The target was a DNA-binding XRE family transcriptional regulator from Planococcus.

Target sequence: MFNKKLQSLRKSKKMTQDELANRLSINRGTYANYERGHRQPDFETLIKIADYFEVTTDYLLGRNEYAHGVSKEEPSVYLQLGLDRDEFESLTAYQQEALNWAANNDYLQFKNKSDDIMDMIERIEIAYEVDKVMKKRKKNNK

Starting binder, a minibinder of 64 residues and the first reference: PRLSPEERERIVERLAREVERIAREKGLDIDEVISALLIVMISNPELPSVEEIARMLRELLASR

Co-folded model of the target and the binder:
């Protein structure tokens, strides 16, 4: 539901309703009604919300389980790590691929953005490479 | 990246061997050991040695 996704995104950035409403130039009472599900945003407001959180409108509306609207897995992990879109896009394609893989792991709970995020990404890359090696070995050993 | 491509490839190869060995020892699916590996990697402030990672994997998986 849009209202619950909006609330989750706000809390992931550790913002109050007042702070986010002010950031988006939305009336505070109107914003509160968005989160309660008493009001739906208009198209322009939906786009502002999507742009701010770097997610698609389809994700906000529950039409797509992937925040970035691609048919293959997009990493929600960068949101969990506290990366913004610009920081994620500055990563190599391979680093992005590794983060997508990590985001689909059922056993993970990522911490908020930490001191050495680039070091953590490197460690995730190494785990991803090991997974790829193991899948290659399964193929060759059948 | 902080590691050279050669260092990273060497570490990856060694870890792959440990993952396979641990999975065989404990009768676990490779994917379960890989998930544990990812947890070890994100739970540490720096990259542990392969030996330390293998020890942590065995500890994490000990009750399986």
């Amino acid at each position: 539901m849009f209202n619950k996704k909006l609330q989750s995104l706000r809390k992931s950035k550790k913002m109050t309703q007042d702070e986010l409403a002010n950031r988006l130039s939305i009336n505070r009472g109107t914003y509160a009604n968005y989160e309660r599900g008493h009001r739906q945003p208009d198209f322009e407001t939906l786009i502002k919300i999507a742009d701010y959180f770097e997610v698609t409108t389809d994700y906000l509306l529950g039409r797509n389980e992937y925040a970035h609207g691609v048919s293959k897995e997009e990493p929600s992990v960068y949101l969990q790590l506290g990366l913004d879109r610009d920081e994620f896009e500055s990563l190599t394609a391979y680093q992005q691929e590794a983060l997508n893989w990590a985001a689909n792991n059922d056993y993970l709970q990522f911490k908020n953005k930490s001191d050495d995020i680039m070091d953590m990404i490197e460690r995730i890359e190494i785990a991803y490479e090991v997974d790829k090696v193991m899948k290659k070995r399964k193929k060759n050993n059948k | 990246p902080r590691l050279s491509p050669e260092e990273r490839e060497r570490i990856v190869e060694r870890l792959a061997r440990e993952v396979e060995r641990i999975a065989r020892e404990k009768g676990l699916d490779i994917d379960e050991v890989i998930s544990a590996l990812l947890i070890v990697m994100i739970s540490n402030p720096e990259l542990p040695s392969v030996e330390e990672i293998a020890r942590m994997l065995r500890e994490l998986l000990a009750s399986r």

All structures and effects described here were computed from models of the interface; none was measured by experiment.

## Step 1: positions 30 and 45

Proline in place of Ile30, on the binder's second helix, was combined with leucine in place of Pro45, in the loop that follows. Relative to the reference, the pair was predicted to be neutral for binding the target, and the reference was kept. Ile30 had packed against target Met134, and Pro30 still did. At position 45, a backbone hydrogen bond to target Arg123 was lost, and Leu45 made only slight contact with that residue. The modelled interface apparently did not depend on that one bond.

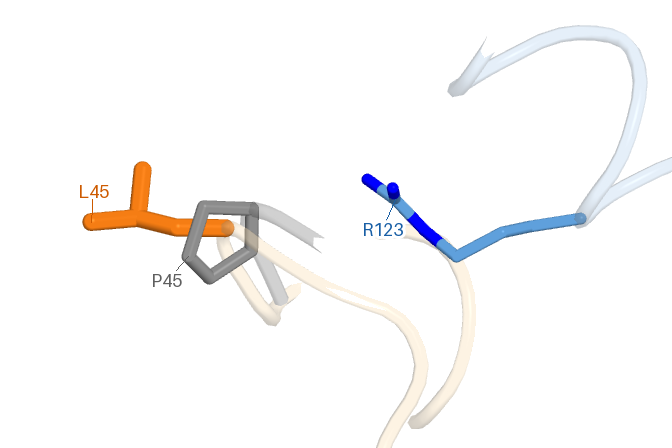
Leucine in place of Pro45 beside target Arg123, with the old side chain in gray, the new one in orange and the target's residues in blue. Here and below, any dashes link polar atoms that lie close in one sampled model; the description keeps to bonds found in a majority of the models.

## Step 2: positions 1 and 20

This step brought valine in place of Pro1, in the leading loop, and aspartate in place of Glu20, on the first helix. Carrying both changes, the binder was expected to attach to the target with equal firmness, so the reference stood. Pro1 had only grazed target Glu122, and Val1 made no lasting contact. Glu20 had packed on target Met134 and formed a salt bridge with target Arg137; Asp20 kept the packing but lost the bridge. Aspartate has the same charge but is shorter, which may be why it fell short of the arginine.

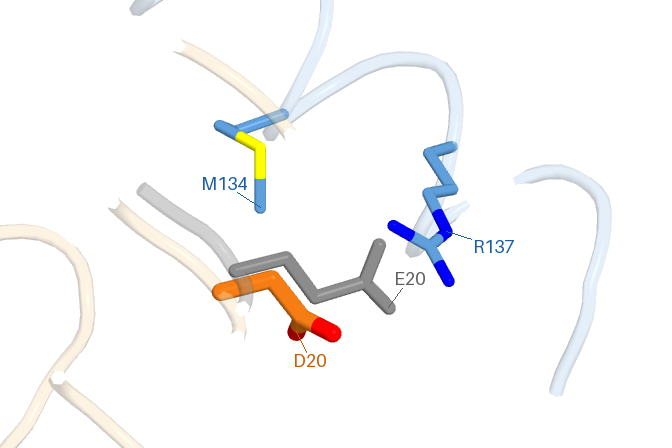
Aspartate in place of Glu20, with target Met134 and Arg137.

## Step 3: positions 3 and 12

Tyrosine in place of Leu3, in the leading loop, was joined by lysine in place of Val12, on the first helix. In silico, the two changes should not have altered affinity for the target, and neither was carried forward. Tyr3 kept the backbone hydrogen bond to target Glu122 and added packing on target Ile126. Val12 had packed on target Ile126, Glu129 and Val130, whereas Lys12 packed on Glu129 and Val133. Lysine's positive charge probably suited Glu129, which may have offset the lost nonpolar contact.

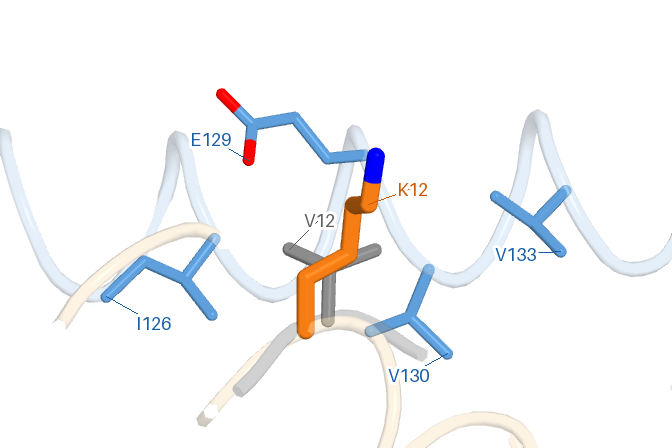
Lysine in place of Val12, with target Ile126, Glu129, Val130 and Val133.

## Step 4: positions 3 and 42

Here isoleucine in place of Leu3 was paired with leucine in place of Ile42, near the end of the second helix. With both changes, the modelled binder held the target just as firmly, and the reference did not move. Ile3 repeated the contacts of Leu3 with target Glu122. Ile42 had packed on target Leu108 and Ile124; Leu42 kept Ile124 and exchanged Leu108 for Phe110 and Met120. Both are nonpolar side chains of similar size, which probably explains why the pocket took either. Elsewhere, binder Arg2 lost its salt bridge with target Asp119.

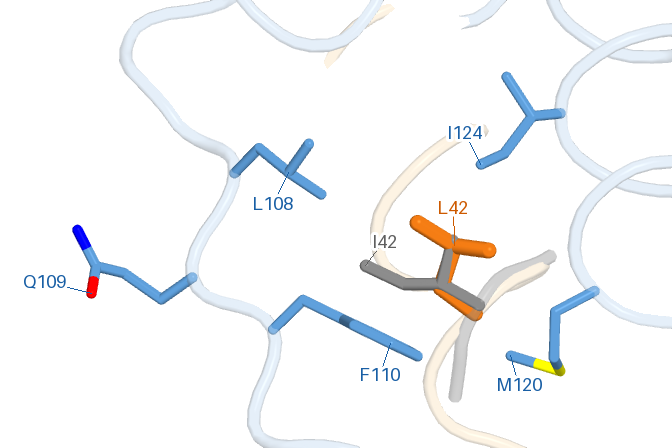
Leucine in place of Ile42, with target Leu108, Gln109, Phe110, Met120 and Ile124.

## Step 5: position 37

The single change was phenylalanine in place of Leu37, on the second helix. Had this variant been adopted, the binder was predicted to bind the target as before, so Leu37 stayed. Leucine had packed on target Ala127 and Val130, and phenylalanine packed on the same two residues. Both side chains are nonpolar, which likely suited these neighbors equally well. The backbone hydrogen bond from binder Pro45 to target Arg123 disappeared, again without a visible penalty.

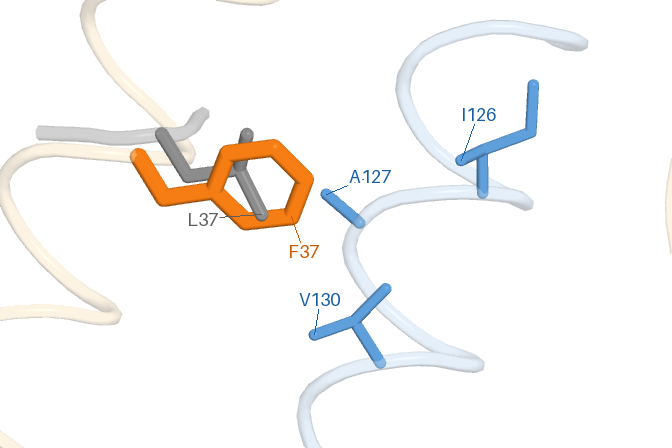
Phenylalanine in place of Leu37, with target Ile126, Ala127 and Val130.

## Step 6: position 41

Histidine in place of Met41, on the second helix, was the only change. Relative to the reference, it was predicted to be detrimental to binding the target, by a plain margin, and Met41 was retained. Methionine had packed on target Arg123 and Ile126 while its backbone made a hydrogen bond to Arg123. His41 kept that bond and the packing on Arg123 but lost Ile126. Histidine is the more polar side chain, so it was probably a poorer partner for this nonpolar neighbor.

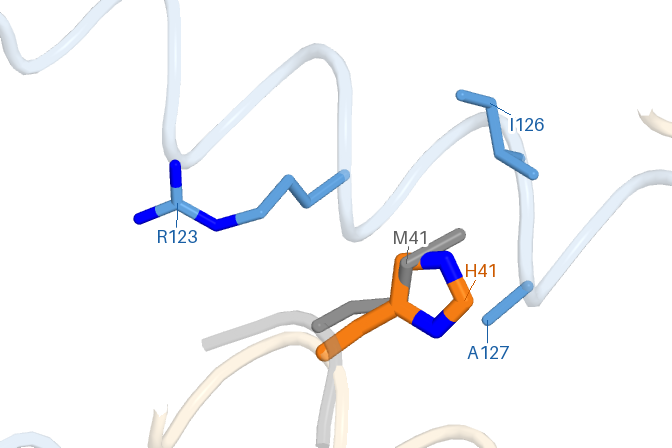
Histidine in place of Met41, with target Arg123, Ile126 and Ala127.

## Step 7: position 17

Glutamate in place of Arg17, on the first helix, reversed the charge at that position. Carrying this change, the binder was expected to attach to the target with equal firmness, and Arg17 remained in the reference. Arginine had made only slight contact with target Arg137, a residue of like charge. Glu17 carried the opposite charge, yet its contact was just as slight and no salt bridge formed. The side chain was probably too loosely engaged for its charge to matter much.

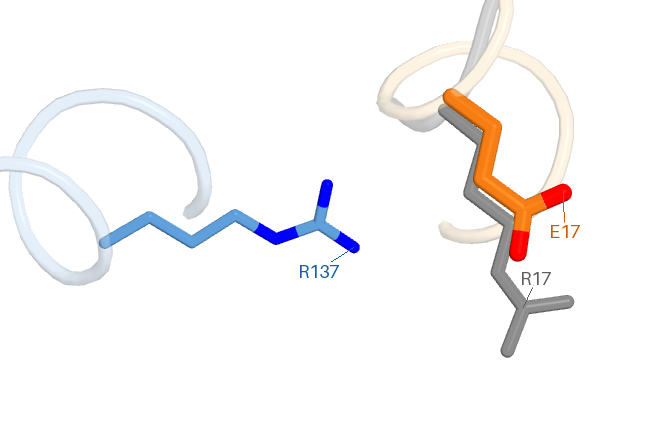
Glutamate in place of Arg17, with target Arg137.

## Step 8: positions 3 and 30

Tyrosine in place of Leu3 returned, this time with glutamate in place of Ile30 on the second helix. In silico, the pair should not have altered affinity for the target, and the reference was unchanged. Tyr3 again kept its contacts with target Glu122 and added Ile126. Ile30 had packed on target Met134; Glu30 did so too and also reached Lys138. The opposite charges of Glu30 and Lys138 may have helped position 30 accept a charged residue. Binder Leu37 and Leu47 each lost a nonpolar contact.

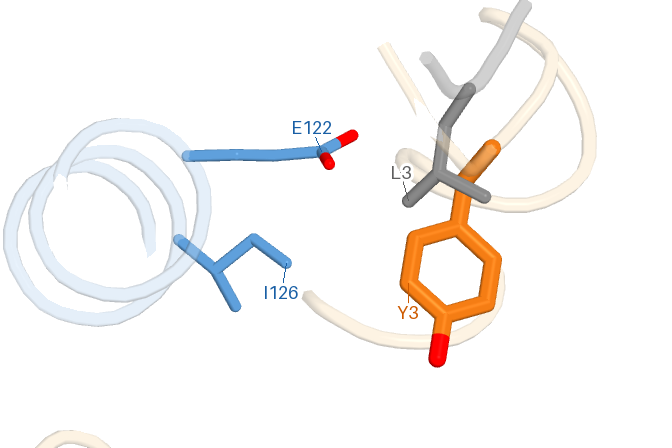
Tyrosine in place of Leu3, with target Glu122 and Ile126.

## Step 9: position 8

Histidine in place of Arg8, on the first helix, was tried alone. With this change, the modelled binder held the target just as firmly, and Arg8 was kept. Arginine had formed a salt bridge with target Glu125 and packed on Ile126. His8 lost the bridge, kept Ile126, and gained packing and a hydrogen bond with target Glu129. One polar interaction seems to have stood in for another. New backbone hydrogen bonds to target Asn112 also appeared at binder Ile42 and Ser43.

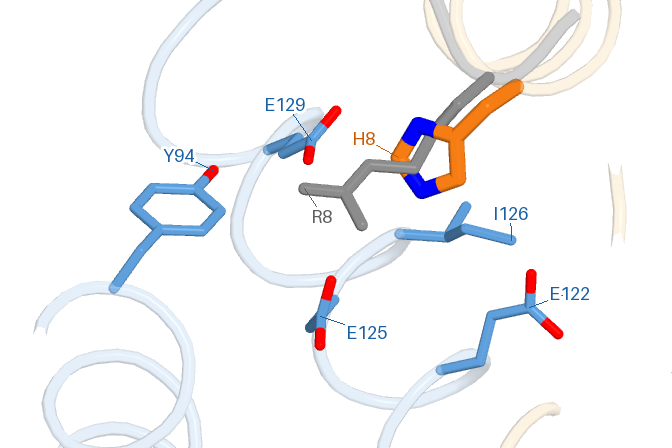
Histidine in place of Arg8, with target Tyr94, Glu122, Glu125, Ile126 and Glu129.

## Step 10: positions 20 and 37

Tryptophan in place of Glu20, on the first helix, came together with arginine in place of Leu37, on the second. Had this variant been adopted, the binder was predicted to bind the target far more loosely, and the reference was kept. Glu20 had packed on target Met134 and bridged to Arg137, while Leu37 had packed on Ala127 and Val130. The model could not place either new side chain reliably, so their contacts are unknown. One change removed a negative charge near Arg137 and the other put a charge among nonpolar residues; either could have contributed, and the pair does not separate them.

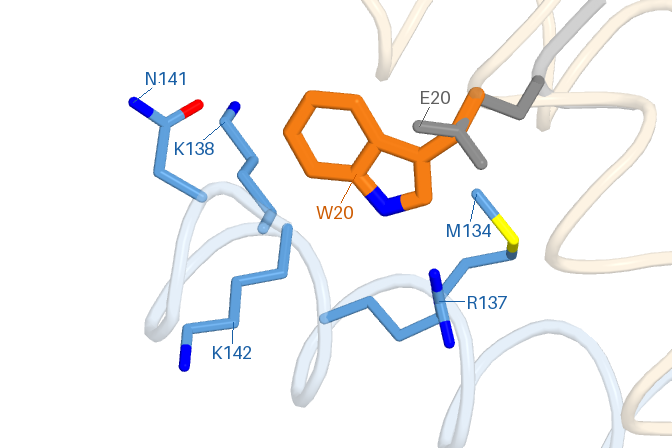
Tryptophan in place of Glu20, with target Met134, Arg137, Lys138, Asn141 and Lys142.

## Step 11: position 11

Arginine in place of Ile11, on the first helix, was the only change. Relative to the reference, it was predicted to be neutral for binding the target, and Ile11 stayed. Isoleucine had only touched the edge of target Ile126, and Arg11 made no lasting contact. Binder Leu3 also stopped packing on target Glu122. With so little contact there to begin with, position 11 probably contributed little to binding.

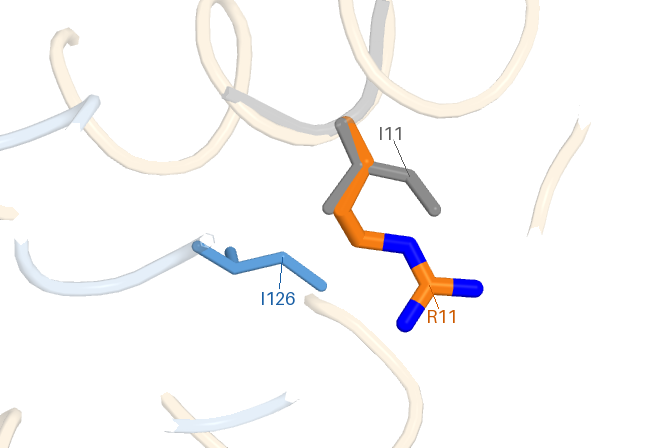
Arginine in place of Ile11, with target Ile126.

## Step 12: positions 41 and 42

Two neighbors on the second helix changed together: leucine in place of Met41 and valine in place of Ile42. Carrying both, the binder was expected to attach to the target more firmly, and the pair became part of the reference. Leu41 kept the backbone hydrogen bond to target Arg123 and packed on Ile126 and Ala127. Val42 packed on target Phe110, Met120 and Ile124, where Ile42 had packed on Leu108 and Ile124. Two nonpolar side chains probably suited these mostly nonpolar surroundings, but the credit cannot be divided between them. The backbone of binder Ser35 also gained a hydrogen bond to target Asn105, while Arg2 lost its salt bridge with Asp119.

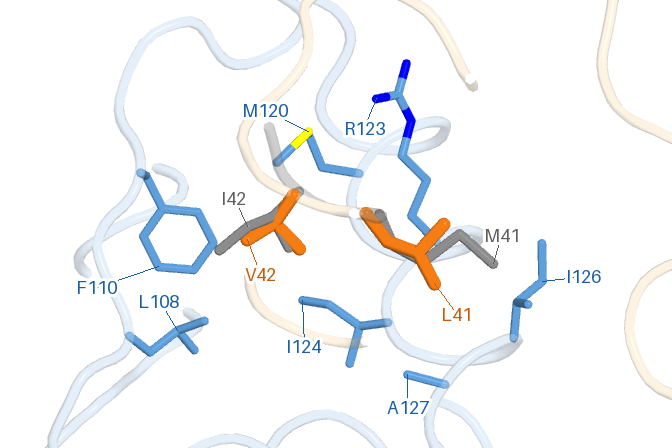
Leucine in place of Met41 and valine in place of Ile42, with target Leu108, Phe110, Met120, Arg123, Ile124, Ile126 and Ala127.

## Step 13: position 1

Serine in place of Pro1, in the leading loop, was tested on the updated reference. In silico, this change should have raised affinity for the target, and Ser1 was carried forward. Pro1 had no lasting contact in this reference; Ser1 lightly touched target Asp119 and Glu122. Such slight contact does not fully explain the predicted gain.

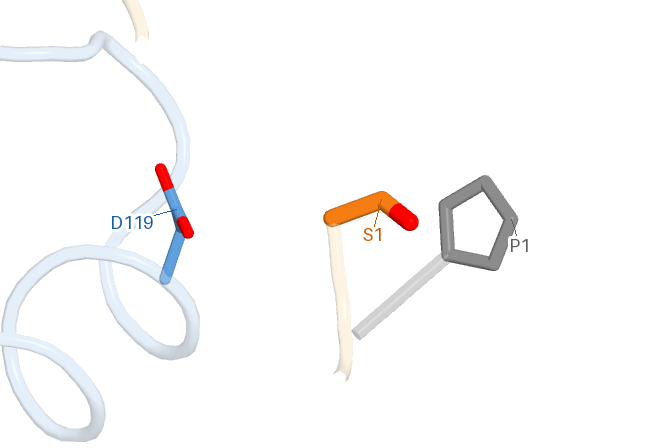
Serine in place of Pro1, with target Asp119.

## Step 14: positions 47 and 60

Methionine in place of Leu47, in the loop after the second helix, was combined with glutamate in place of Leu60, on the third helix. With both changes, the modelled binder held the target more firmly, and both joined the reference. Met47 packed on target Arg123 as Leu47 had, and position 60 had no lasting contact before or after. The new contacts arose elsewhere: binder Ser35 gained a second hydrogen bond to target Asn105, Ile39 packed on Leu108, and the backbone of Asn44 bonded to that of Asn112. Neither change can be singled out as the cause.

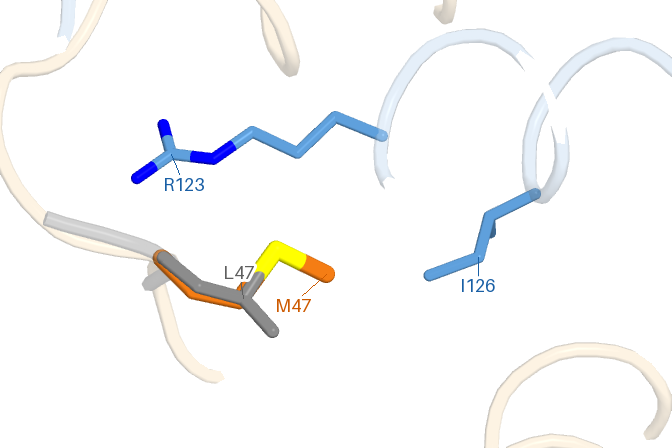
Methionine in place of Leu47, with target Arg123 and Ile126.

## Step 15: position 30

Leucine in place of Ile30, on the second helix, was tried alone. Had this variant been adopted, the binder was predicted to bind the target as before, and Ile30 was kept. Both side chains packed on target Met134. They are nonpolar and equal in size, so the exchange probably changed little.

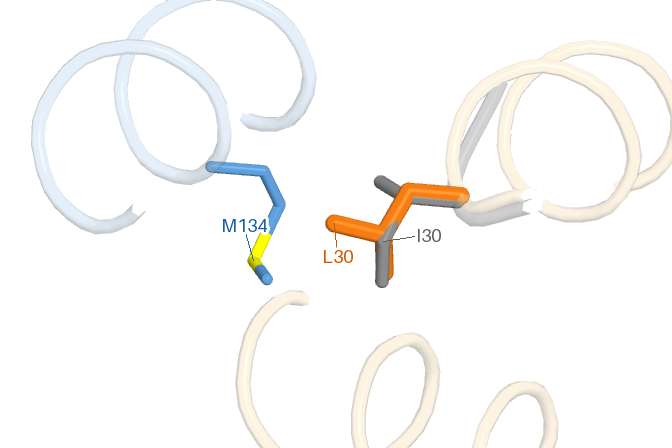
Leucine in place of Ile30, with target Met134.

## Step 16: position 38

Histidine in place of Leu38, on the second helix, was the single change. Relative to the reference, it was predicted to be strongly detrimental to binding the target, and Leu38 stayed. Leucine had packed on target Trp101, Ala102, Asn105, Leu108, Ile124 and Ala127. His38 kept only Ala127 and added Tyr107. Both hydrogen bonds from binder Ser35 to target Asn105 vanished as well. A more polar side chain was probably a poor replacement in so nonpolar a pocket.

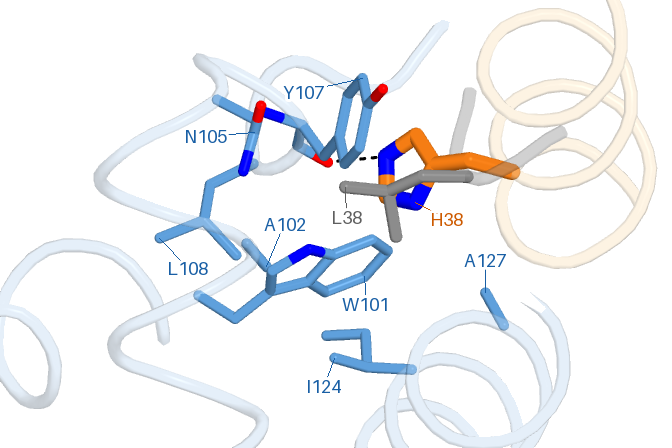
Histidine in place of Leu38, with target Trp101, Ala102, Asn105, Tyr107, Leu108, Ile124 and Ala127.

## Step 17: positions 1 and 41

Glutamine in place of Ser1 was paired with phenylalanine in place of Leu41. Carrying both, the binder was expected to attach to the target far less firmly, and the reference was unchanged. Gln1 lost the light touch of Ser1 on target Glu122. Phe41 kept the backbone hydrogen bond to target Arg123 and the packing on Ile126 and Ala127, and even added packing on Arg123. The local contacts therefore do not account for the large predicted loss, though phenylalanine's greater bulk may have played a part.

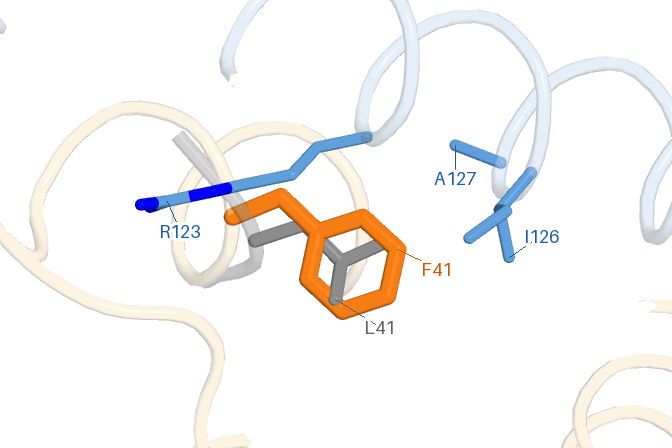
Phenylalanine in place of Leu41, with target Arg123, Ile126 and Ala127.

## Step 18: position 38

Phenylalanine in place of Leu38 put a larger nonpolar side chain on the second helix. In silico, this change should have lowered affinity for the target by a large margin, and Leu38 was kept. Phe38 still packed on target Trp101, Ala102 and Ile124 and gained Tyr107, but it lost Asn105, Leu108 and Ala127. Both Ser35 hydrogen bonds to target Asn105 were lost again. Since phenylalanine is nonpolar, its larger size is the likelier problem.

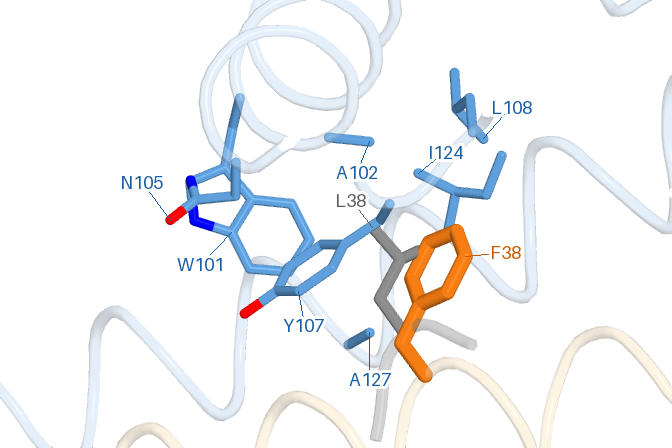
Phenylalanine in place of Leu38, with target Trp101, Ala102, Asn105, Tyr107, Leu108, Ile124 and Ala127.

## Step 19: position 17

Leucine in place of Arg17, on the first helix, was the only change. With it, the modelled binder held the target just as firmly, and Arg17 remained. Arginine had no lasting contact in this reference, and Leu17 only brushed target Arg137. The side chain probably sat too far from the main contacts to matter.

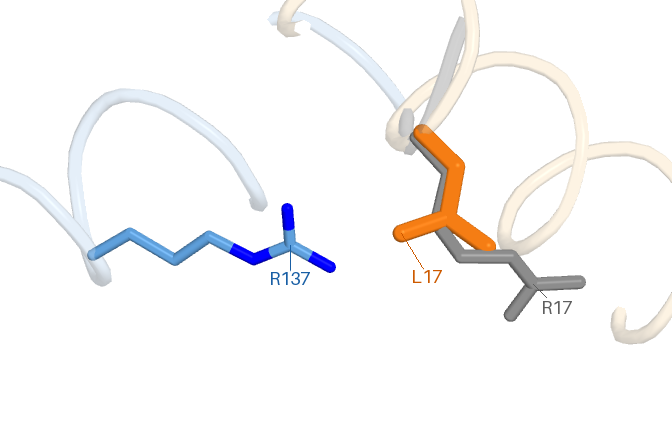
Leucine in place of Arg17, with target Arg137.

## The resulting design

The last reference carried Ser1, Leu41, Val42, Met47 and Glu60, and was predicted to bind far better than the starting binder.

Final binder sequence: SRLSPEERERIVERLAREVERIAREKGLDIDEVISALLIVLVSNPEMPSVEEIARMLREELASR

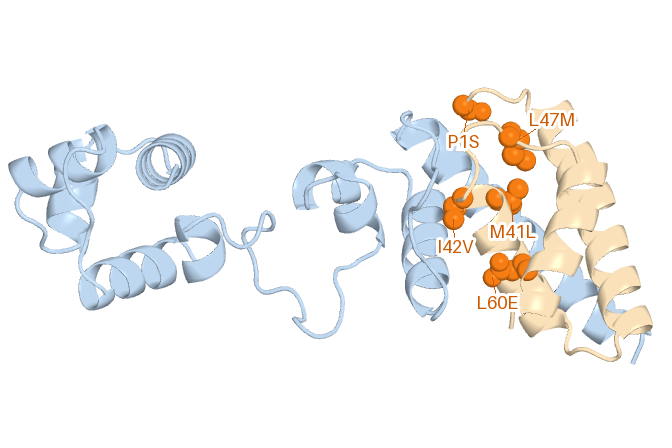
The whole final complex, with the target in pale blue, the binder in pale orange and the side chains that differ from the start as orange spheres.

## What this target wants from a binder

The predictions favored a nonpolar second helix set against target Trp101, Ala102, Leu108, Ile124, Ile126 and Ala127. Position 38 was the most clearly demanding: it favored leucine, and histidine and phenylalanine each caused a large predicted loss on their own. Position 41 favored leucine, although its gain was shared with Val42. Histidine was worse there, and phenylalanine failed only in company with Gln1. Position 42 accepted isoleucine, leucine or valine. Position 37 took leucine or phenylalanine, and arginine is best avoided there, with the caution that it was tested only beside Trp20.

At position 20, an acidic residue facing target Arg137 looked sensible, though the shorter aspartate cost nothing visible. Serine at position 1 was favored on its own, for reasons the contacts left unclear. Met47 and Glu60 helped as a pair. Positions 3, 8, 11, 12, 17 and 30 tolerated every change tried, some only in pairs, so they offer room for other design needs. Ser35 and Asn44 formed hydrogen bonds to target loop residues but were never varied, so their importance remains an inference.